Biochemist: The target is a bacterial OsmC family peroxiredoxin: MSDVAELPPPGVVLVEDNEAGPFAETVRSGAHVLPADEPAANGGNDTGPDPYGYLLAALGACTAMTLRMYARQKKWPLQKVRVVLKHDKIYATDCAACETKEGKVDRIERWIELDGPLGDEQKKRLLEIADRCPVHRTLTSEIVITTRLEGAN

The starting binder is: NEFAIMRFDVLFEDSQEGGAEEIIKFLAEQLSEKTSEEILAEYEAKGDKKRAEFARKIIAVQRQ

Structural biologist: Every structure and outcome here is a computed prediction, and none rests on binding measurements.

Biochemist: The first step changes the binder's lysine 34 to serine, in helix 3, where it has no steady contact with the target. Does binding survive intact?

Structural biologist: Yes, it is predicted to stay about the same. Serine makes no lasting contact either, so the starting design remains the parent, the best so far.

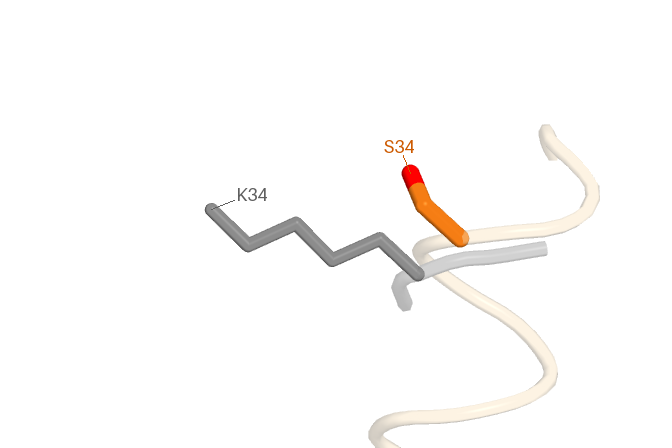
Lysine 34 to serine, with no target residue near enough to draw; close-ups show old side chains gray, new ones orange and target residues blue. The close-ups each come from a single predicted structure, whose polar contacts are dashed; only those that persist from model to model count as bonds in the text.

Biochemist: Next come aspartate 14 to tryptophan and glutamine 30 to glutamate. Asp14, in helix 1, packs against and hydrogen-bonds to the target's Tyr70, and forms salt bridges with its Lys74 and Arg125. Gln30, in helix 2, hydrogen-bonds to the target's Arg72. Does the binder attach better?

Structural biologist: No, it is predicted to attach less well, and both are dropped. No reliable pose emerges. Losing a carboxylate between positive side chains is a plausible cause, but this step cannot separate the substitutions.

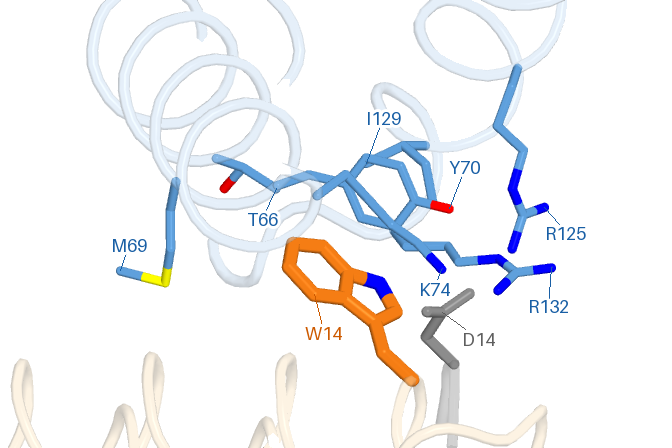
Aspartate 14 to tryptophan, with target residues including Tyr70, Lys74 and Arg125.

Biochemist: Take arginine 7 to lysine with glutamate 22 to glutamine. Arg7, in helix 1, rests on the target's Met69, and Glu22, in helix 2, grazes its Gln73. Should we expect improvement?

Structural biologist: No, expect no meaningful change; the parent stays. Lys7 only brushes Met69, and Gln22 still grazes Gln73. Both substitutions are mild, and neither removes a salt bridge to the target.

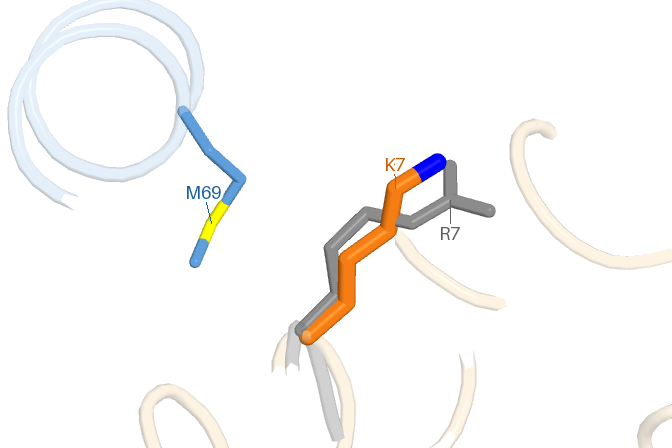
Arginine 7 to lysine, with the target's Met69.

Biochemist: Phe3, early in helix 1, lies against the target's Met65. Does binding withstand phenylalanine 3 to valine?

Structural biologist: Yes, predicted binding holds about level, and we keep the parent. Val3 loses steady contact, but the binder's Arg7 now packs against Met65, which may compensate.

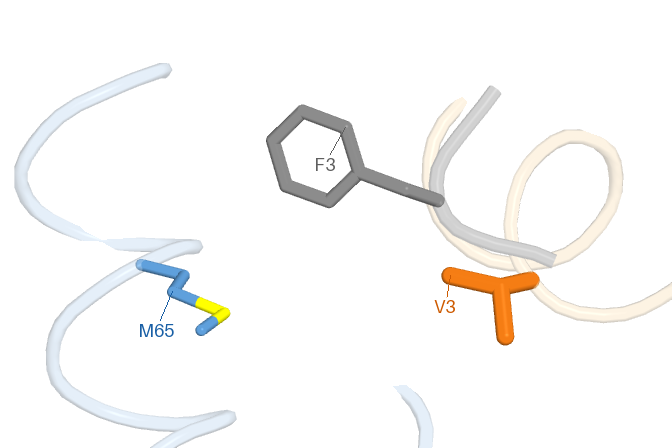
Phenylalanine 3 to valine, with the target's Met65.

Biochemist: Leu11, in helix 1, nestles against the target's Met69, Tyr70 and Gln73. Is attachment better after leucine 11 to aspartate?

Structural biologist: No, it is modelled as poorer, so leucine stays. The variant has no dependable pose. Burying a short, charged group against methionine and an aromatic ring probably costs hydration while giving up hydrophobic packing.

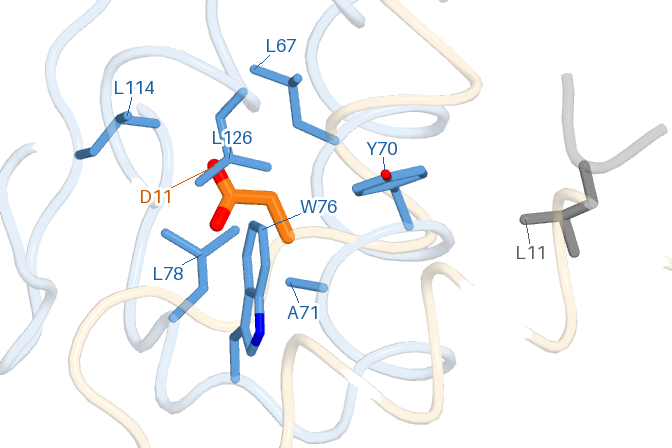
Leucine 11 to aspartate, laid onto the parent's pose, with target residues including Leu67, Tyr70, Ala71 and Trp76.

Biochemist: Now glutamate 22 to aspartate with glutamine 30 to glutamate. The old residues graze the target's Gln73 and hydrogen-bond to its Arg72, respectively. Should the binder improve?

Structural biologist: Yes, improvement is expected, and this becomes the parent. Asp22 still hardly reaches Gln73, while Glu30 forms a salt bridge with Arg72. That charge pairing is the likelier cause, though the substitutions arrive together.

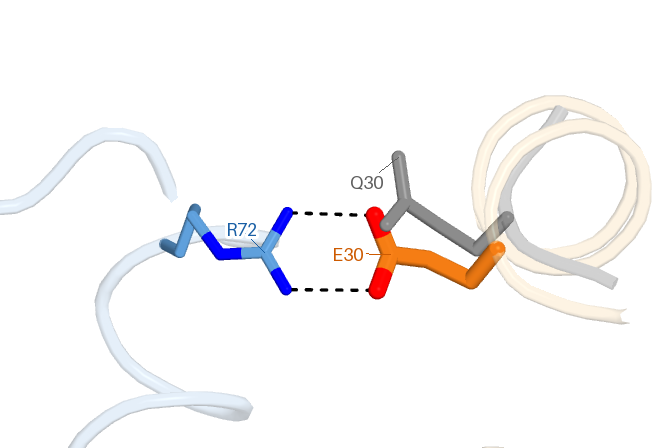
Glutamine 30 to glutamate, with the target's Arg72.

Biochemist: Val10, in helix 1, sits against the target's Thr66 and Met69. Does binding survive valine 10 to serine?

Structural biologist: No, it is predicted to weaken sharply, and serine is discarded. No trustworthy pose remains. A small hydroxyl side chain presumably cannot replace valine's nonpolar surface.

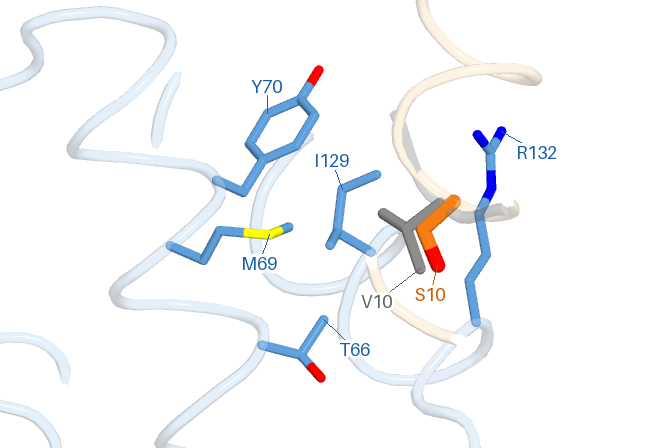
Valine 10 to serine, laid onto the parent's pose, with target residues including Thr66, Met69 and Tyr70.

Biochemist: At that same contact with Thr66 and Met69, does valine 10 to glutamine make the binder attach better?

Structural biologist: No, predicted attachment is far poorer, so Val10 stays. Again the pose is uncertain. With both a smaller and a larger polar residue failing, the site appears to need hydrophobic character.

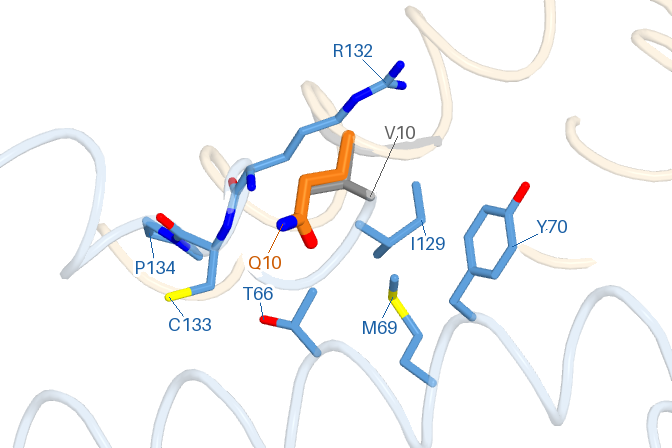
Valine 10 to glutamine, laid onto the parent's pose, with target residues including Thr66, Met69, Tyr70 and Arg132.

Biochemist: Glu17, in helix 1, has a salt bridge with the target's Arg125. Would glutamate 17 to lysine bring an improvement?

Structural biologist: Yes, a large one is expected, making this the parent. Lys17 has no steady target contact, but the interface shifts. The binder's Glu2 gains packing on the target's Pro134, and Phe3 on Thr66 and Pro134. Meanwhile Val10 leaves Thr66 and Met69, and the binder's Glu13 loses its salt bridge to the target's Arg137. Helix 1 may settle into a better position, though the contacts don't explain why lysine prompts that.

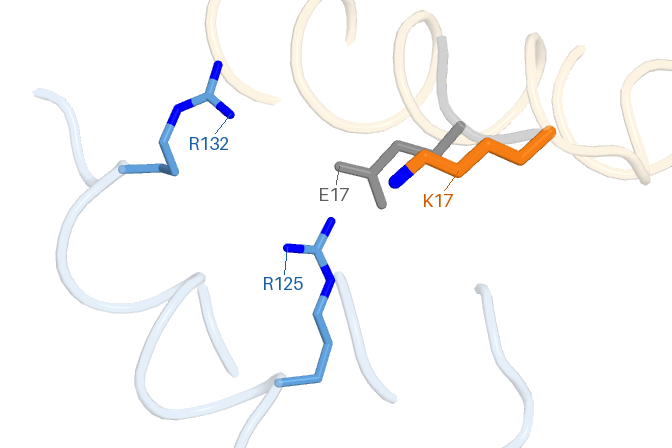
Glutamate 17 to lysine, with the target's Arg125 and Arg132.

Biochemist: Asp22 just brushes the target's Gln73. Is binding preserved if we revert aspartate 22 to glutamate?

Structural biologist: Yes, it is computed to be about the same, and the parent keeps Asp22. Glutamate makes equally marginal contact, which suggests that the earlier paired gain came from Glu30.

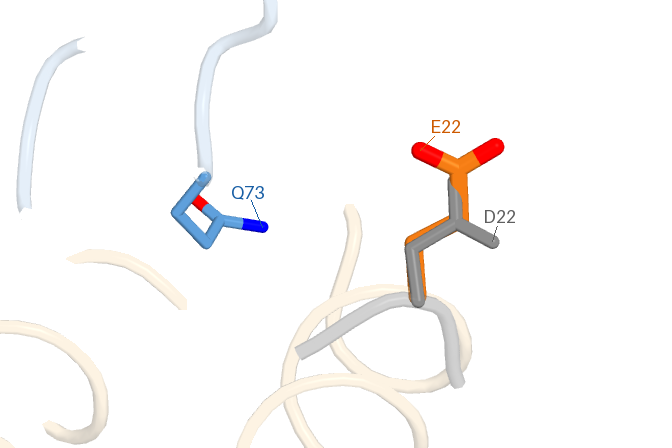
Aspartate 22 to glutamate, with the target's Gln73.

Biochemist: Arg7 leans on the target's Met69. Does the binder hold on better after arginine 7 to methionine?

Structural biologist: Yes, it is predicted to attach better, and Met7 joins the parent. It packs against the same Met69. A flexible, uncharged chain probably suits that nonpolar neighbour better than arginine or the lysine tried earlier, especially on a target face rich in positive charge.

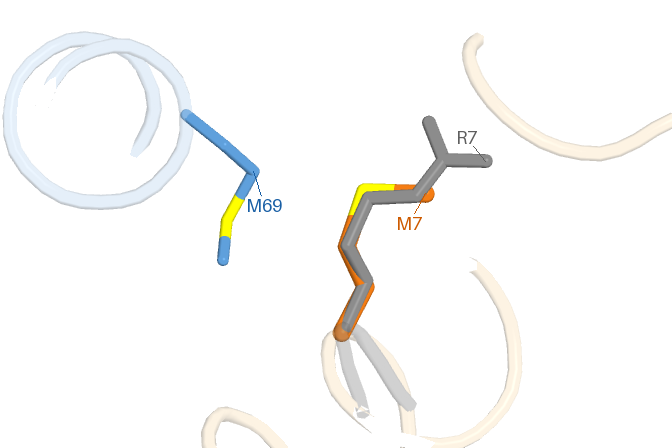
Arginine 7 to methionine, with the target's Met69.

Biochemist: Ala52, in helix 4, has no lasting target contact. Should alanine 52 to valine help?

Structural biologist: No, expect essentially no change, and the parent stands. Valine also stays clear of the target, so its extra bulk adds nothing to the interface.

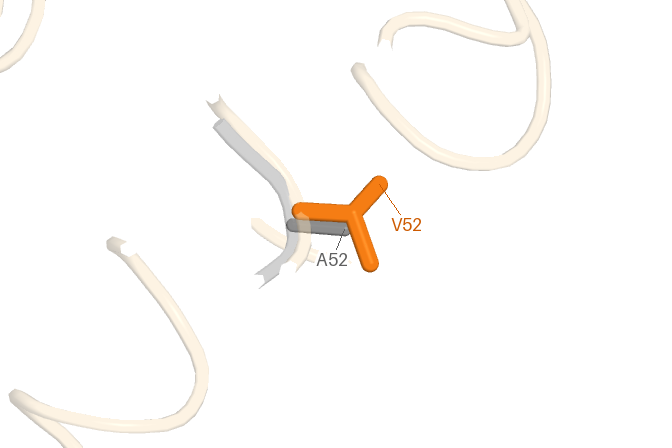
Alanine 52 to valine, with no target residue close enough to draw.

Biochemist: Met6, in helix 1, now packs against the target's Thr66, Met69, Arg132 and Pro134. Does binding come through methionine 6 to isoleucine intact?

Structural biologist: No, predicted binding falls steeply, so methionine is retained. Ile6 keeps Arg132 and Pro134 but loses Thr66 and Met69, although the binder's Glu30 picks up Met69. Being hydrophobic is apparently not enough: the shorter, branched chain seems unable to span the site.

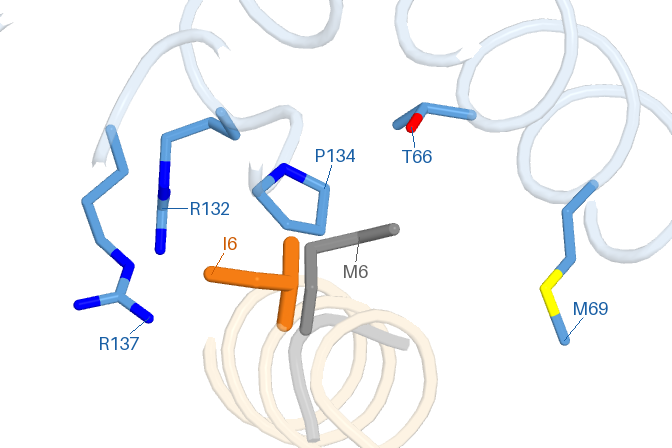
Methionine 6 to isoleucine, with the target's Thr66, Met69, Arg132, Pro134 and Arg137.

Biochemist: Asp48 lies in a binder loop, without steady target contact. Is attachment stronger with aspartate 48 to alanine?

Structural biologist: No, it is modelled about as before, and we stay with the parent. Alanine finds no partner either, so this charge seems unimportant to the interface.

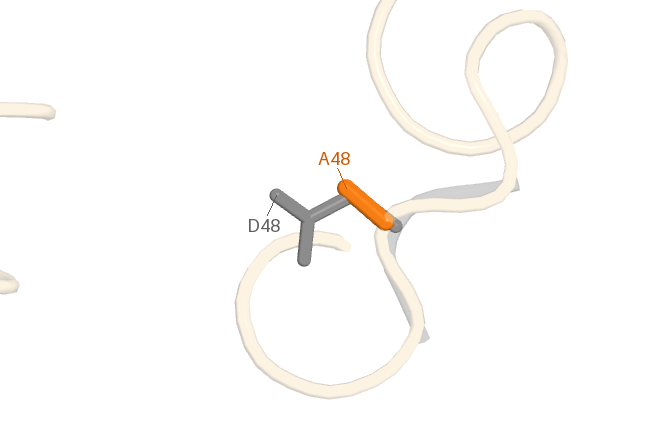
Aspartate 48 to alanine, with no target residue within drawing range.

Biochemist: Consider alanine 20 to glutamate in helix 2 with phenylalanine 54 to methionine in helix 4. Neither old residue steadily touches the target. Should we expect a gain?

Structural biologist: No, expect no real difference; neither is carried forward. Both replacements also stay off the target, which probably explains it.

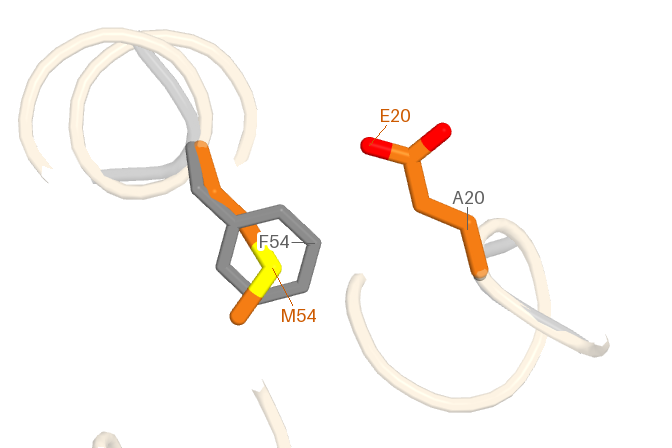
Alanine 20 to glutamate and phenylalanine 54 to methionine, with no target residue near enough to show.

Biochemist: Next are methionine 6 to glutamine and methionine 7 to valine. Met6 spans the target's Thr66, Met69, Arg132 and Pro134, and Met7 rests on Met69. Does binding survive?

Structural biologist: No, it is predicted to weaken greatly, and both methionines stay. Val7 still touches Met69. Gln6 gives up Thr66 and Met69, hydrogen-bonds to the target's Arg137 and the backbone of Arg132, and packs against Pro134 and Arg137. The binder's Asp9 gains a salt bridge with Arg132, but its Glu2 leaves Pro134 and its Lys17 comes near the like-charged Arg125. The new polar bonds seem not to repay the lost packing, though neither substitution can be blamed alone.

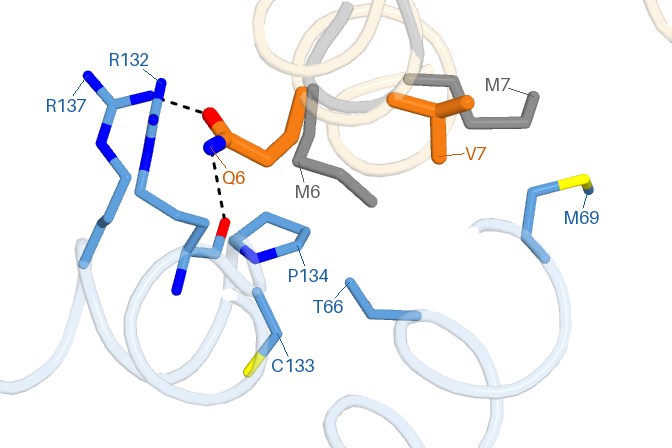
Methionine 6 to glutamine and methionine 7 to valine, with target residues including Thr66, Met69, Arg132, Pro134 and Arg137.

Biochemist: Asp14 still has its hydrogen bond and packing with the target's Tyr70 and its salt bridges to Lys74 and Arg125. Does aspartate 14 to asparagine improve attachment?

Structural biologist: No, predicted attachment is much poorer, so Asp14 stays. Asparagine keeps the Tyr70 contacts and hydrogen-bonds to Arg125, but the salt bridges vanish. Since the shape hardly changes, the negative charge is very likely what matters.

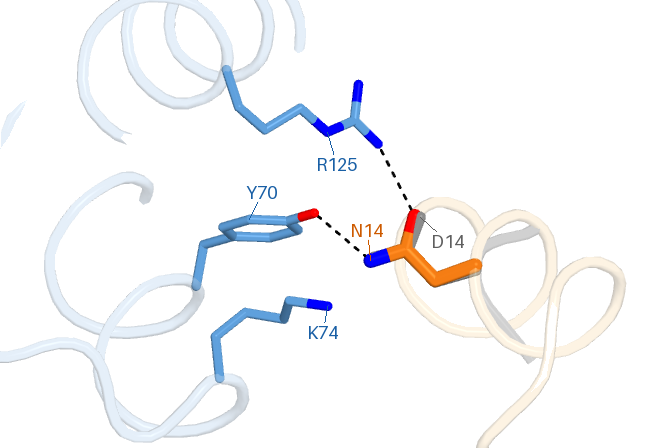
Aspartate 14 to asparagine, with the target's Tyr70, Lys74 and Arg125.

Biochemist: Suppose we combine aspartate 14 to tyrosine with phenylalanine 26 to lysine. Asp14 has those same partners, and Phe26, in helix 2, covers the target's Met69, Arg72 and Gln73. Should the binder improve?

Structural biologist: No, expect a steep decline; the parent is unchanged. The variant has no convincing pose. Tyrosine removes the charge at 14, and lysine would replace a packing ring with a positive group near Arg72. Either could hurt, and their shares are unknown.

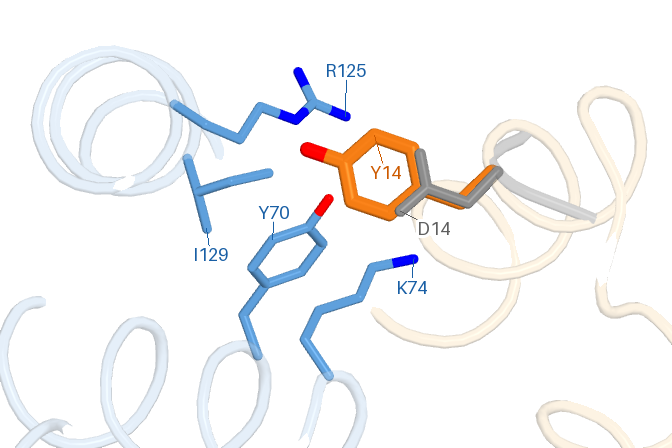
Aspartate 14 to tyrosine, laid onto the parent's pose, with the target's Tyr70, Lys74, Arg125 and Ile129.

Biochemist: Lys34 still has no steady target contact in the current parent. Does binding tolerate lysine 34 to serine here?

Structural biologist: Yes, predicted binding is about unchanged, and the parent is kept. Serine again stays out of the interface.

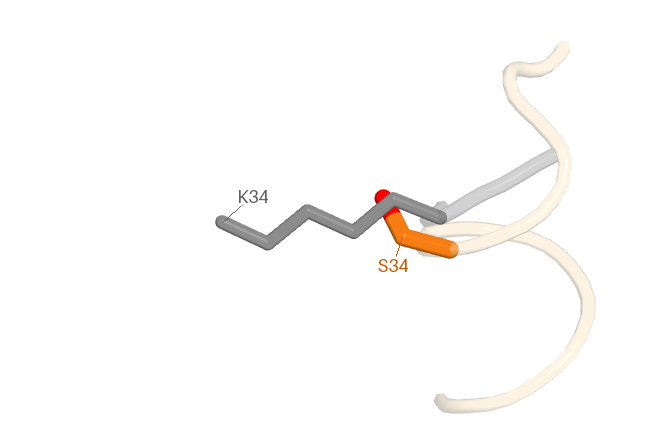
Lysine 34 to serine, with no target residue close enough to appear.

Biochemist: Which design is best overall?

Structural biologist: The one carrying arginine 7 to methionine, glutamate 17 to lysine, glutamate 22 to aspartate and glutamine 30 to glutamate. It is predicted to bind far better than the start, with a confidently modelled interface.

Its sequence is: NEFAIMMFDVLFEDSQKGGAEDIIKFLAEELSEKTSEEILAEYEAKGDKKRAEFARKIIAVQRQ

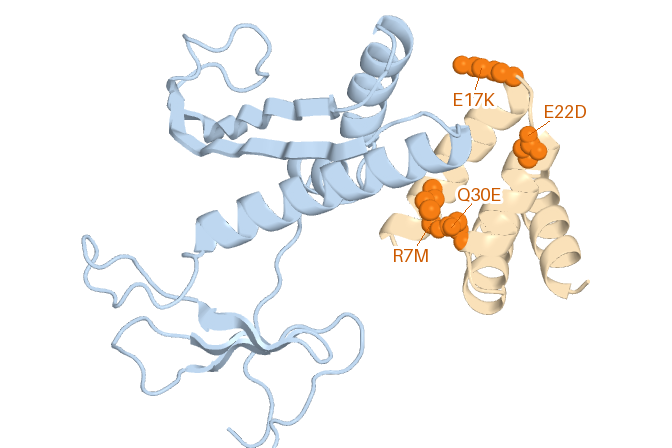
The whole final complex, with the target pale blue, the binder pale orange and side chains that differ from the start as orange spheres.

Biochemist: So what does this target want from a binder?

Structural biologist: The predictions favor nonpolar packing from helix 1, flanked by well-placed acids. Binder position 6 favors a long, flexible methionine reaching the target's Thr66, Met69, Arg132 and Pro134. Position 7 favors methionine over a positive residue against Met69. Val10, which ends up against Tyr70 and Arg132, and Leu11, against Met69, Tyr70 and Gln73, are best kept hydrophobic. Phe26 adds packing from helix 2, though it is never varied alone. Glu2 and Phe3 reach the target's Pro134, although valine is tolerated at 3 in the starting design.

Among the acids, the predictions strongly favor Asp14 facing the target's Tyr70, Lys74 and Arg125, and apparently Glu30 facing its Arg72. The binder's Glu13 pairs with Arg132 but goes untested. Not every salt bridge is worth keeping: position 17 does much better as a lysine with no steady contact.

Avoid polar residues at 10, an acid at 11, a short branched chain at 6 and loss of the charge at 14. The substitutions tried at 20, 22, 34, 48, 52 and 54, at or beyond the edge of the interface, show no predicted benefit of their own.